Client: A tryptophan on a helix, with its broad indole ring, is the most distinctive residue of this site. The target is a SprT-like domain-containing protein from Pseudomonadota, possibly just one domain of it.

Target sequence: MTKKIKELDRIKVGYADIKIERVLASFTKNNADCWGQYLSRESKIEIQKEAQGIDYANTLLHEIIHAIVYLSSLNADGGALKEDDHEEQVTNTITNWLMGVFRDNPQVLDIIKKEVTKL

Starting minibinder, 88 residues: HPRSYRSRSPDGENPSGTRYGRAFFERMTRDEALQDLFDAVDILTSRDPRAAEGRRALRRMGADGADQTEILFAALRVILESAARAAQ

Predicted starting complex, target first:
């Protein structure tokens, strides 16, 4: 029925068009042992090639939330998430709780997708 | 421009055991997940001294064993009330 989901190479967040690149695991040491990162200046998300399945999904959602934080200026001067470790804490928390919501309520994403694609 | 990171998998590839190494909600204990939620509420309402009572009440709900859904709604209420005060 539904084809296997292809990995994205681009995503729109608000007005931004963000590239998504899969990078070799050997380059993670240059990025402090991270599964992924959001590079705001380059409008790019990088995700380790090693991240697969649920680890990929978790990482992708995590970096999308960082993009939202940046584009909404929540991490700008005067914003609640100005400090990097605060932004990371909030981002991890939202991501992990959302993954739990999707796991425990399997219809939620289907309902949201159905309604937003009517627009 | 700020950069942000996602720690490696918590399956033992994260040597520090930091919150960056906690990848997935189902791998956290209830207490760990609630602590992350409460910390996020603290951060999001940090500029609002009037949110302190709400934050304290939220932690009391956790200690009293309140249902996870009730705690989420209470957390949202604390955040939204703080945002409404900031908008006045």
């Amino acid at each position: 029925m539904t084809k296997k989901i292809k990995e994205l190479d681009r995503i729109k967040v608000g007005y931004a068009d963000i590239k998504i690149e899969r990078v070799l695991a050997s380059f993670t040491k240059n990025n402090a042992d991270c599964w992924g990162q959001y590079l705001s200046r380059e409008s790019k998300i990088e995700i380790q090639k090693e991240a697969q399945g649920i680890d990929y999904a978790n990482t992708l959602l995590h970096e999308i939330i960082h993009a939202i934080v940046y584009l909404s200026s929540l991490n700008a001067d005067g914003g609640a998430l100005k400090e990097d470790d605060h932004e990371e804490q909030v981002t991890n928390t939202i991501t992990n709780w959302l993954m739990g919501v999707f796991r425990d309520n399997p219809q939620v994403l289907d309902i949201i997708k159905k309604e937003v694609t009517k627009l | 421009h700020p950069r942000s990171y996602r720690s490696r998998s918590p399956d033992g590839e994260n040597p520090s055991g930091t919150r960056y190494g906690r990848a997935f909600f189902e791998r956290m204990t209830r207490d760990e997940a609630l602590q992350d939620l409460f910390d996020a509420v603290d951060i999001l309402t940090s500029r609002d001294p009037r949110a302190a009572e709400g934050r304290r009440a939220l932690r009391r709900m956790g200690a009293d064993g309140a249902d996870q859904t009730e705690i989420l709604f209470a957390a949202l209420r604390v955040i939204l009330e703080s945002a409404a005060r900031a908008a006045q």

Consultant: All structures and binding outcomes here are computed predictions, not experimental measurements. Each round makes substitutions in the incumbent, the best binder so far.

Client: Round one is S9N/L72F. The starting binder has no reliable pose, so the old residues have no contacts to describe. What happens?

Consultant: The calculation strongly favors this variant, which becomes the incumbent. Binder Phe72, in helix 4, rests against target Trp97, Leu98 and Val101, while the binder's loop residue Asn9 grazes target Asp33. The ring plausibly fills a hydrophobic patch, though this round cannot divide the credit.

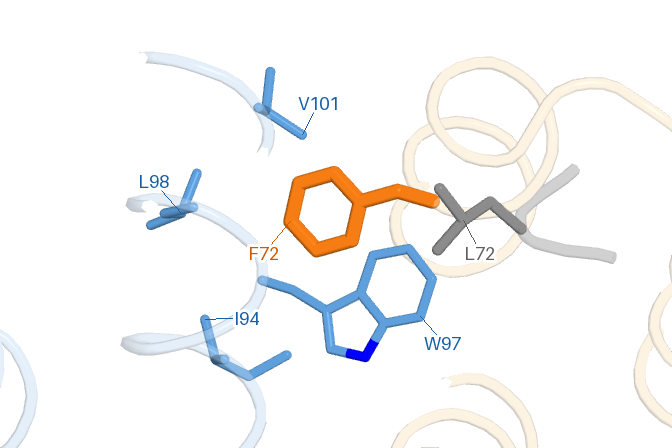
L72F is shown with the old side chain gray, the new one orange, and target Ile94, Trp97, Leu98 and Val101 blue. Only one of the repeated predictions is pictured each time, with dashes for its possible hydrogen bonds; the description keeps to bonds found in a majority of the models.

Client: What about L37F/F72L? Binder Leu37, in helix 2, shares target Trp97 with binder Phe72.

Consultant: It is strongly disfavored, and the incumbent stays. No dependable pose remains, probably because the ring at binder position 72 is gone, although crowding at 37 may contribute.

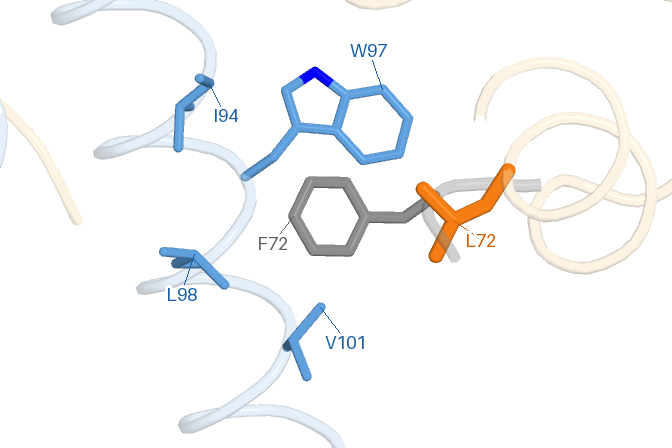
F72L is shown beside target Ile94, Trp97, Leu98 and Val101.

Client: Round three is S4Y/A83I. Binder Ser4, in strand 1, brushes target Gln37 and Tyr38; binder Ala83, in helix 4, has no lasting contact.

Consultant: This is predicted to boost binding, and both substitutions carry forward. Binder Tyr4 lies against target Leu39, while binder Ile83 still has no steady partner. Extra surface buried by the ring seems the likelier cause, but it is not isolated.

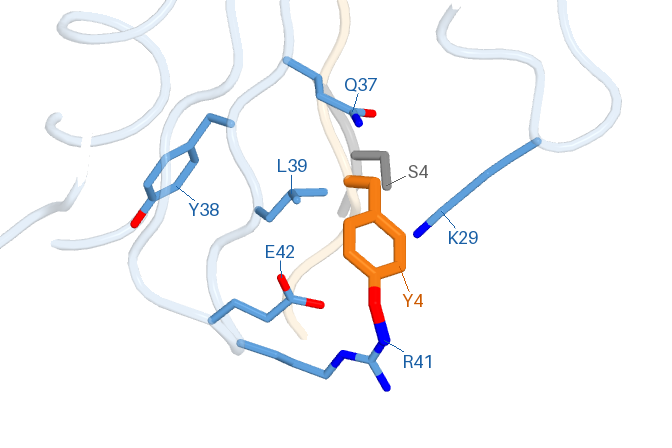
S4Y is shown with nearby target residues, including Gln37, Tyr38 and Leu39.

Client: And L34Y/F73Y? Binder Leu34, in helix 2, contacts target Trp97, and binder Phe73, in helix 4, contacts target Val101.

Consultant: Predicted binding is greatly diminished. Binder Tyr34 keeps the tryptophan contact, but Tyr73 only skims target Val108. These hydrophobic positions may accommodate hydroxyl groups poorly.

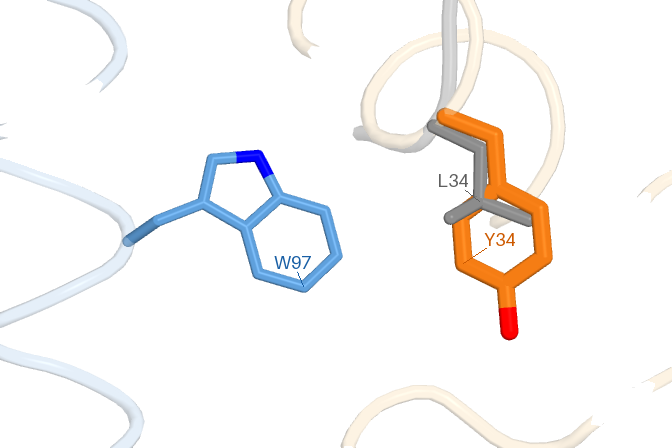
L34Y is shown beside target Trp97.

Client: Next is Y4L/L44Y. Binder Tyr4 covers target Leu39, and binder Leu44, in helix 2, meets target Leu81 and Val90.

Consultant: The calculation heavily disfavors it and finds no convincing pose. Tyrosine may be too bulky at 44, or leucine a poor replacement for the ring at 4.

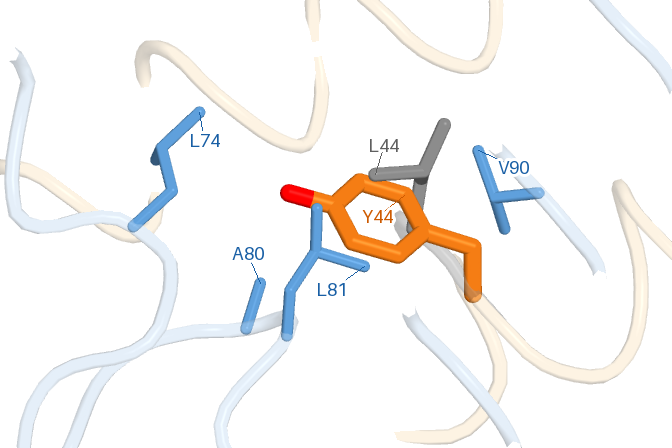
L44Y is shown among target Leu74, Ala80, Leu81 and Val90.

Client: How does D39E/A40I fare? In binder helix 2, Asp39 grazes target Gln89, and Ala40 nestles against target Val90 and Thr93.

Consultant: It is disfavored. Binder Glu39 hydrogen-bonds to target Gln89, and binder Ile40 reaches target Gln89, Val90, Thr93 and Ile94. Yet binder Ile43 loses target Val90, suggesting that added bulk displaces a neighbor.

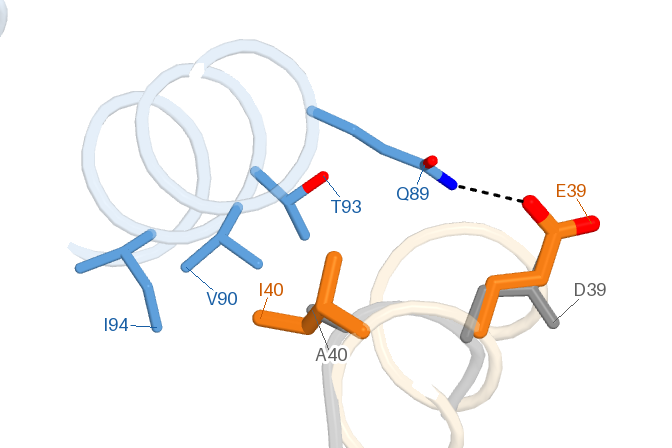
D39E/A40I is shown against target Gln89, Val90, Thr93 and Ile94.

Client: Round seven is S16L/L44F. Binder Ser16, in a loop, has no steady partner; Leu44 has target Leu81 and Val90.

Consultant: The pair is predicted to diminish binding sharply. Binder Leu16 gains no lasting contact and Phe44 keeps both partners, while binder Tyr20 loses target Asn96. A ring at 44 might disturb the fit, but the contacts hardly explain so large a drop.

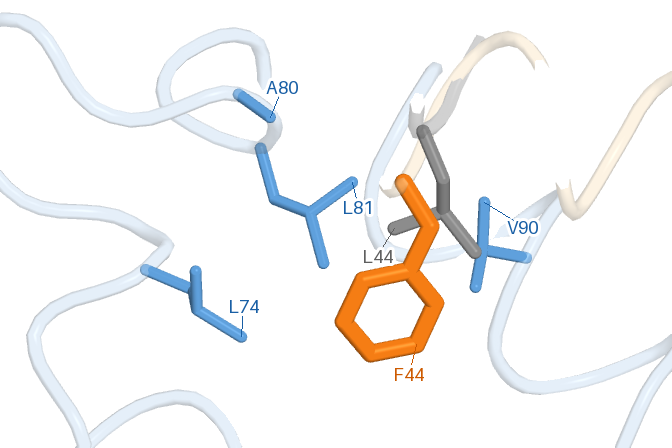
L44F is shown among target Leu74, Ala80, Leu81 and Val90.

Client: What of R47Y/F72L? The binder's loop residue Arg47 leans on target Gly78 and hydrogen-bonds to the backbone there and at Gly79. Binder Phe72 covers the patch around target Trp97.

Consultant: It is strongly disfavored, with no trustworthy pose. Leucine at 72 is again a suspect, though losing arginine's hydrogen bonds could also matter.

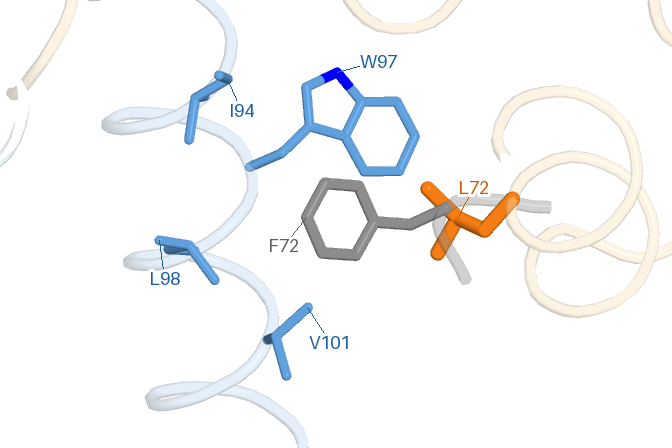
F72L is shown facing target Ile94, Trp97, Leu98 and Val101.

Client: Then comes Y5K/I43L. Binder Tyr5, in strand 1, contacts target His66 and Glu87, hydrogen-bonding to the latter. Binder Ile43, in helix 2, meets target His86, Gln89 and Val90.

Consultant: The calculation disfavors this pair. The pose moves, and binder Leu43 keeps the same partners, but Lys5 merely brushes target Lys29. Losing tyrosine's packing and hydrogen bond is the likely cost.

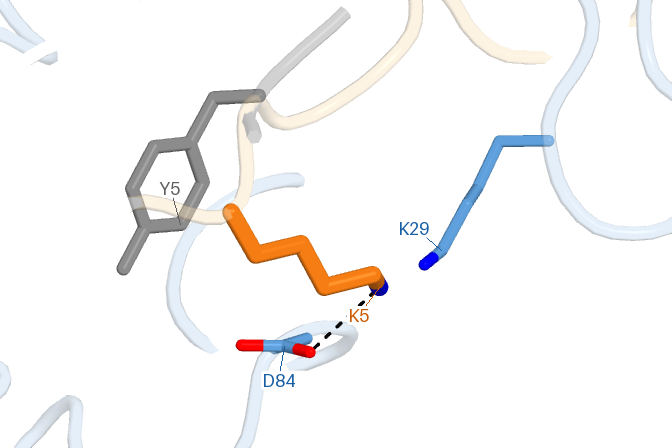
Y5K is shown near target Lys29 and Asp84, with the old binder laid onto the new pose.

Client: Round ten is R3E/F24L. Binder Arg3, in a loop, forms a salt bridge with target Asp84; binder Phe24, in helix 1, touches target Asn96.

Consultant: Predicted binding is essentially unchanged, so the incumbent stays. In a shifted pose, binder Glu3 pairs with target Arg41, binder Leu24 meets target Ile54, and binder Arg47 stops packing against target Gly78. Gains and losses may cancel.

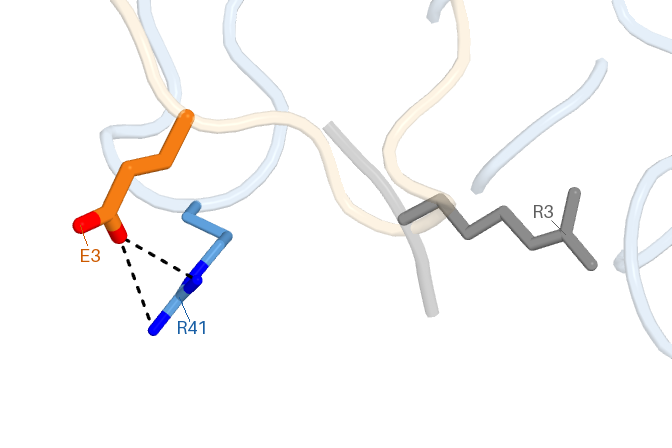
R3E is shown near target Arg41, with the old binder laid onto the new pose.

Client: And Y5F/L37H? Binder Tyr5 engages target His66 and Glu87, and binder Leu37 sits against target Trp97.

Consultant: This is heavily disfavored, and no reliable pose emerges. Phenylalanine lacks the hydrogen-bonding hydroxyl, and histidine brings polarity to a hydrophobic contact. Either could be responsible.

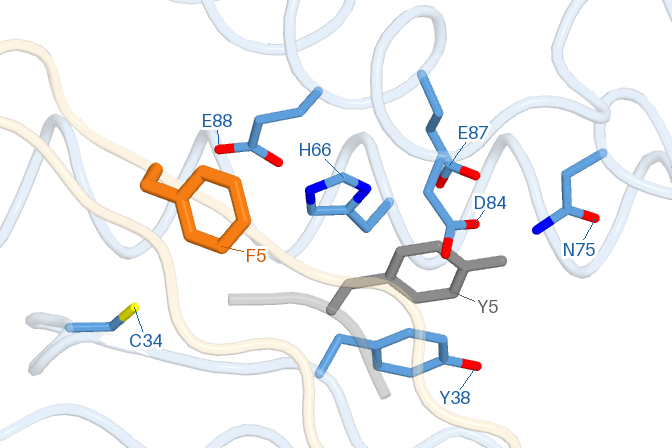
Y5F, laid onto the earlier pose, is shown with target residues including Tyr38, His66, Asn75 and Glu87.

Client: Next is R8V/F72Y. Binder Arg8, in strand 1, skims target Ala32, Asp33 and Trp35; binder Phe72 meets target Trp97, Leu98 and Val101.

Consultant: The calculation strongly disfavors it and cannot place the binder with confidence. Burying a hydroxyl at 72 may be costly, although the valine's effect is unknown.

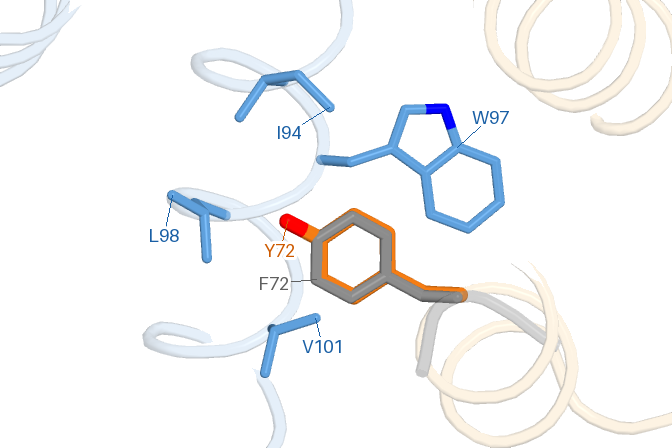
F72Y is shown beside target Ile94, Trp97, Leu98 and Val101.

Client: What does Y4L/L37T do? Binder Tyr4 and Leu37 contact target Leu39 and Trp97, respectively.

Consultant: It is predicted to diminish binding greatly, leaving no settled pose. Both replacements are smaller and threonine is polar, so lost hydrophobic coverage is a reasonable guess.

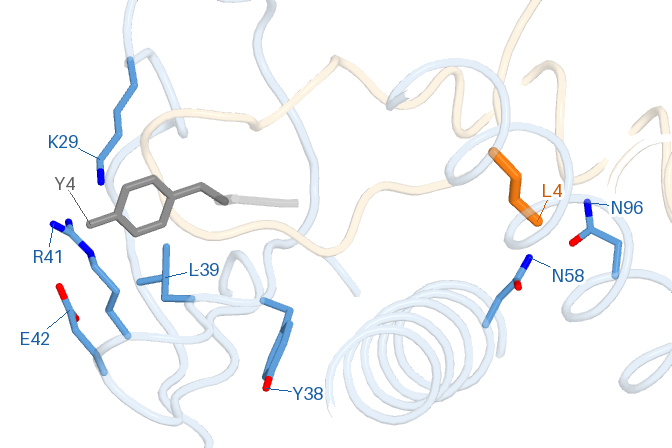
Y4L, laid onto the earlier pose, is shown with target residues including Tyr38, Leu39 and Arg41.

Client: Round fourteen is D36E/F72Y. Binder Asp36, in helix 2, just reaches target Thr93, while binder Phe72 occupies its hydrophobic patch.

Consultant: This too is strongly disfavored, without a dependable pose. Tyrosine at 72 fares alike alongside different substitutions, which strengthens the suspicion about its hydroxyl.

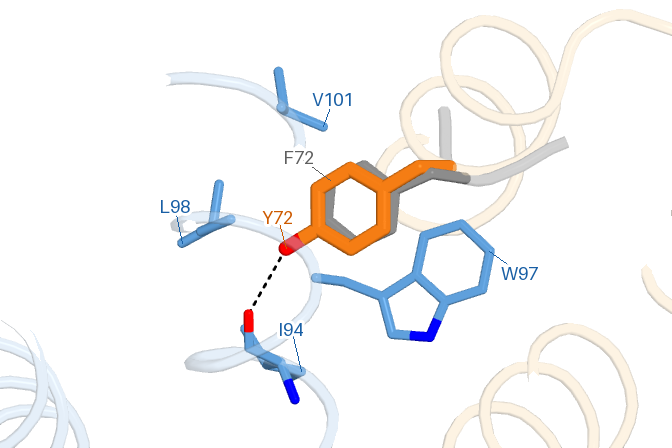
F72Y is shown facing target Ile94, Trp97, Leu98 and Val101.

Client: How about D39V/A40M? Binder Asp39 lightly touches target Gln89, and binder Ala40 meets target Val90 and Thr93.

Consultant: Predicted binding is diminished. Binder Val39 packs against target Gln89, and binder Met40 adds target Ile94. Binder Phe25 and Asp36 also gain contacts, but binder Tyr20, Arg47 and Thr69 lose interactions with target Asn96, Gly78 and Asn105, respectively. Bulk at 40 may again unsettle other contacts, though both attempts also replace binder Asp39.

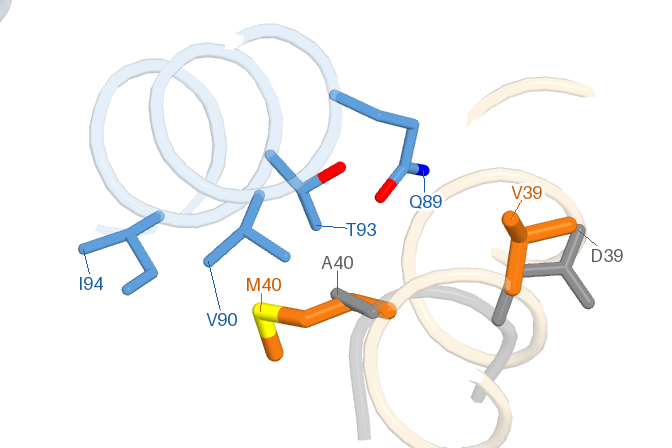
D39V/A40M is shown against target Gln89, Val90, Thr93 and Ile94.

Client: Next is R19V/R77E. Neither binder arginine, in a loop and helix 4 respectively, holds a steady target contact.

Consultant: The calculation favors it, giving a new incumbent. Binder Val19 makes a backbone hydrogen bond to target Asn58, while binder Glu77 remains unengaged. Binder Ser7 gains packing with target His62 and a backbone hydrogen bond to target Glu63, and binder Asn9 meets target Cys34. Valine may restrain the loop and help seat the strand, but neither substitution is tested alone.

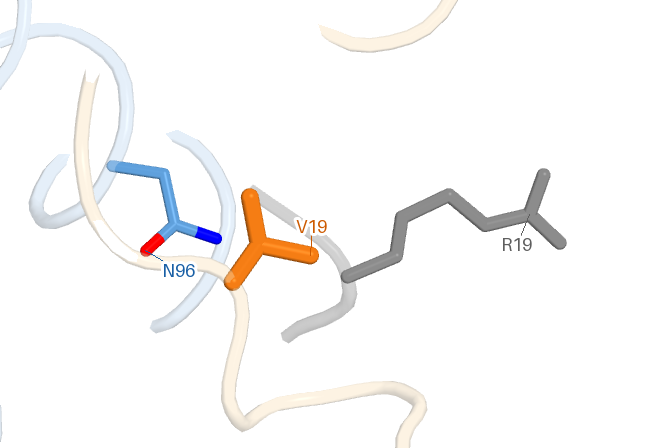
R19V is shown with target Asn96.

Client: And A33R/Q68P? Binder Ala33, in helix 2, and Gln68, in helix 4, both lie against target Trp97, the alanine adding a backbone hydrogen bond.

Consultant: The pair is predicted to boost binding and joins the incumbent. Those contacts persist, although binder Arg33 approaches the like charge of target Arg103. Binder Arg22 gains a salt bridge to target Asp55 and binder Phe25 meets target Met99, while binder Arg6 loses target Phe27. The benefit may therefore be indirect, through a small adjustment of the helices.

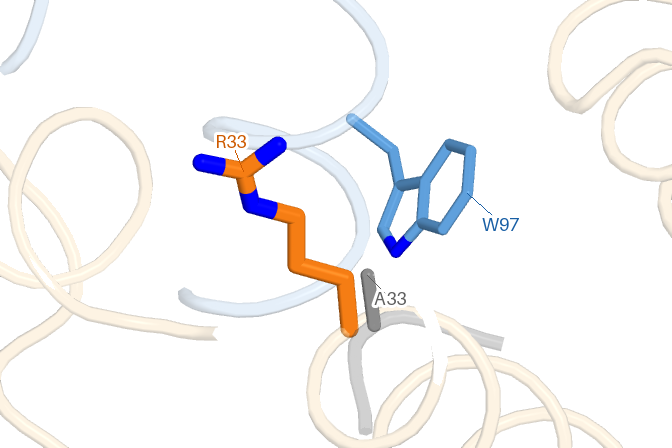
A33R is shown beside target Trp97.

Client: What happens with Y4R/F72L? Binder Tyr4 rests on target Leu39, and binder Phe72 on target Trp97, Leu98 and Val101.

Consultant: It is strongly disfavored. Binder Arg4 only grazes target Phe27 and Gln37 through Leu39, and binder Leu72 retains just target Trp97. Binder Phe73 loses target Val101, and binder Asn9 and Thr69 lose hydrogen bonds to target Trp35 and Asn105. Both replaced rings probably supply packing that their successors cannot.

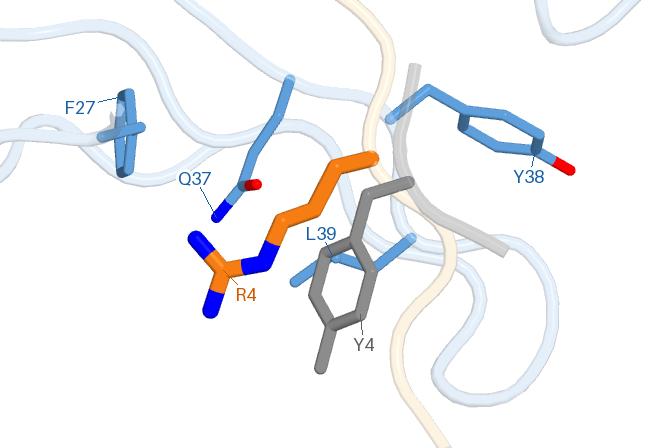
Y4R is shown with target Phe27, Gln37, Tyr38 and Leu39.

Client: Which design comes out best overall?

Consultant: The one carrying S4Y/S9N/R19V/A33R/Q68P/L72F/R77E/A83I. The calculation strongly favors it over the start, and its interface is confidently predicted.

Final sequence: HPRYYRSRNPDGENPSGTVYGRAFFERMTRDERLQDLFDAVDILTSRDPRAAEGRRALRRMGADGADPTEIFFAALEVILESIARAAQ

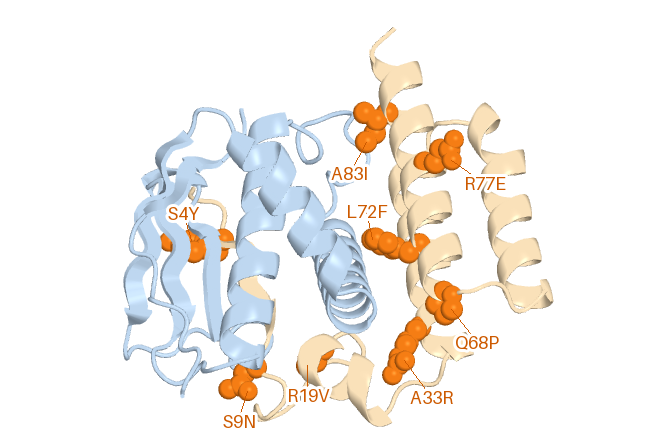
The final complex is shown with the target pale blue, the binder pale orange, and side chains differing from the start as orange spheres.

Client: So what does this target want from a binder?

Consultant: The predictions favor a hydrophobic cluster around target Trp97, Leu98 and Val101, built from binder Phe72, Phe73, Leu34 and Leu37 and flanked by Arg33 and Pro68. Near target Val90, they favor the binder's small Ala40 and aliphatic Ile43 and Leu44.

They also favor a binder strand pairing with the target backbone at Trp35, Gly36 and Tyr38. There, binder Tyr4 offers a ring to target Leu39, binder Tyr5 combines packing with a hydrogen bond, now to target Asn75, and binder Ser7 and Asn9 supply small polar side chains. Binder Arg22, Arg47 and Thr69 add polar links to target Asp55, Gly79 and Asn105.

On the binder, the predictions argue against leucine or tyrosine at 72, polar groups in the hydrophobic cluster, larger residues at 40, rings at 44, and replacing either strand tyrosine. Because substitutions come in pairs, each preference is an inference, with phenylalanine at 72 the best supported.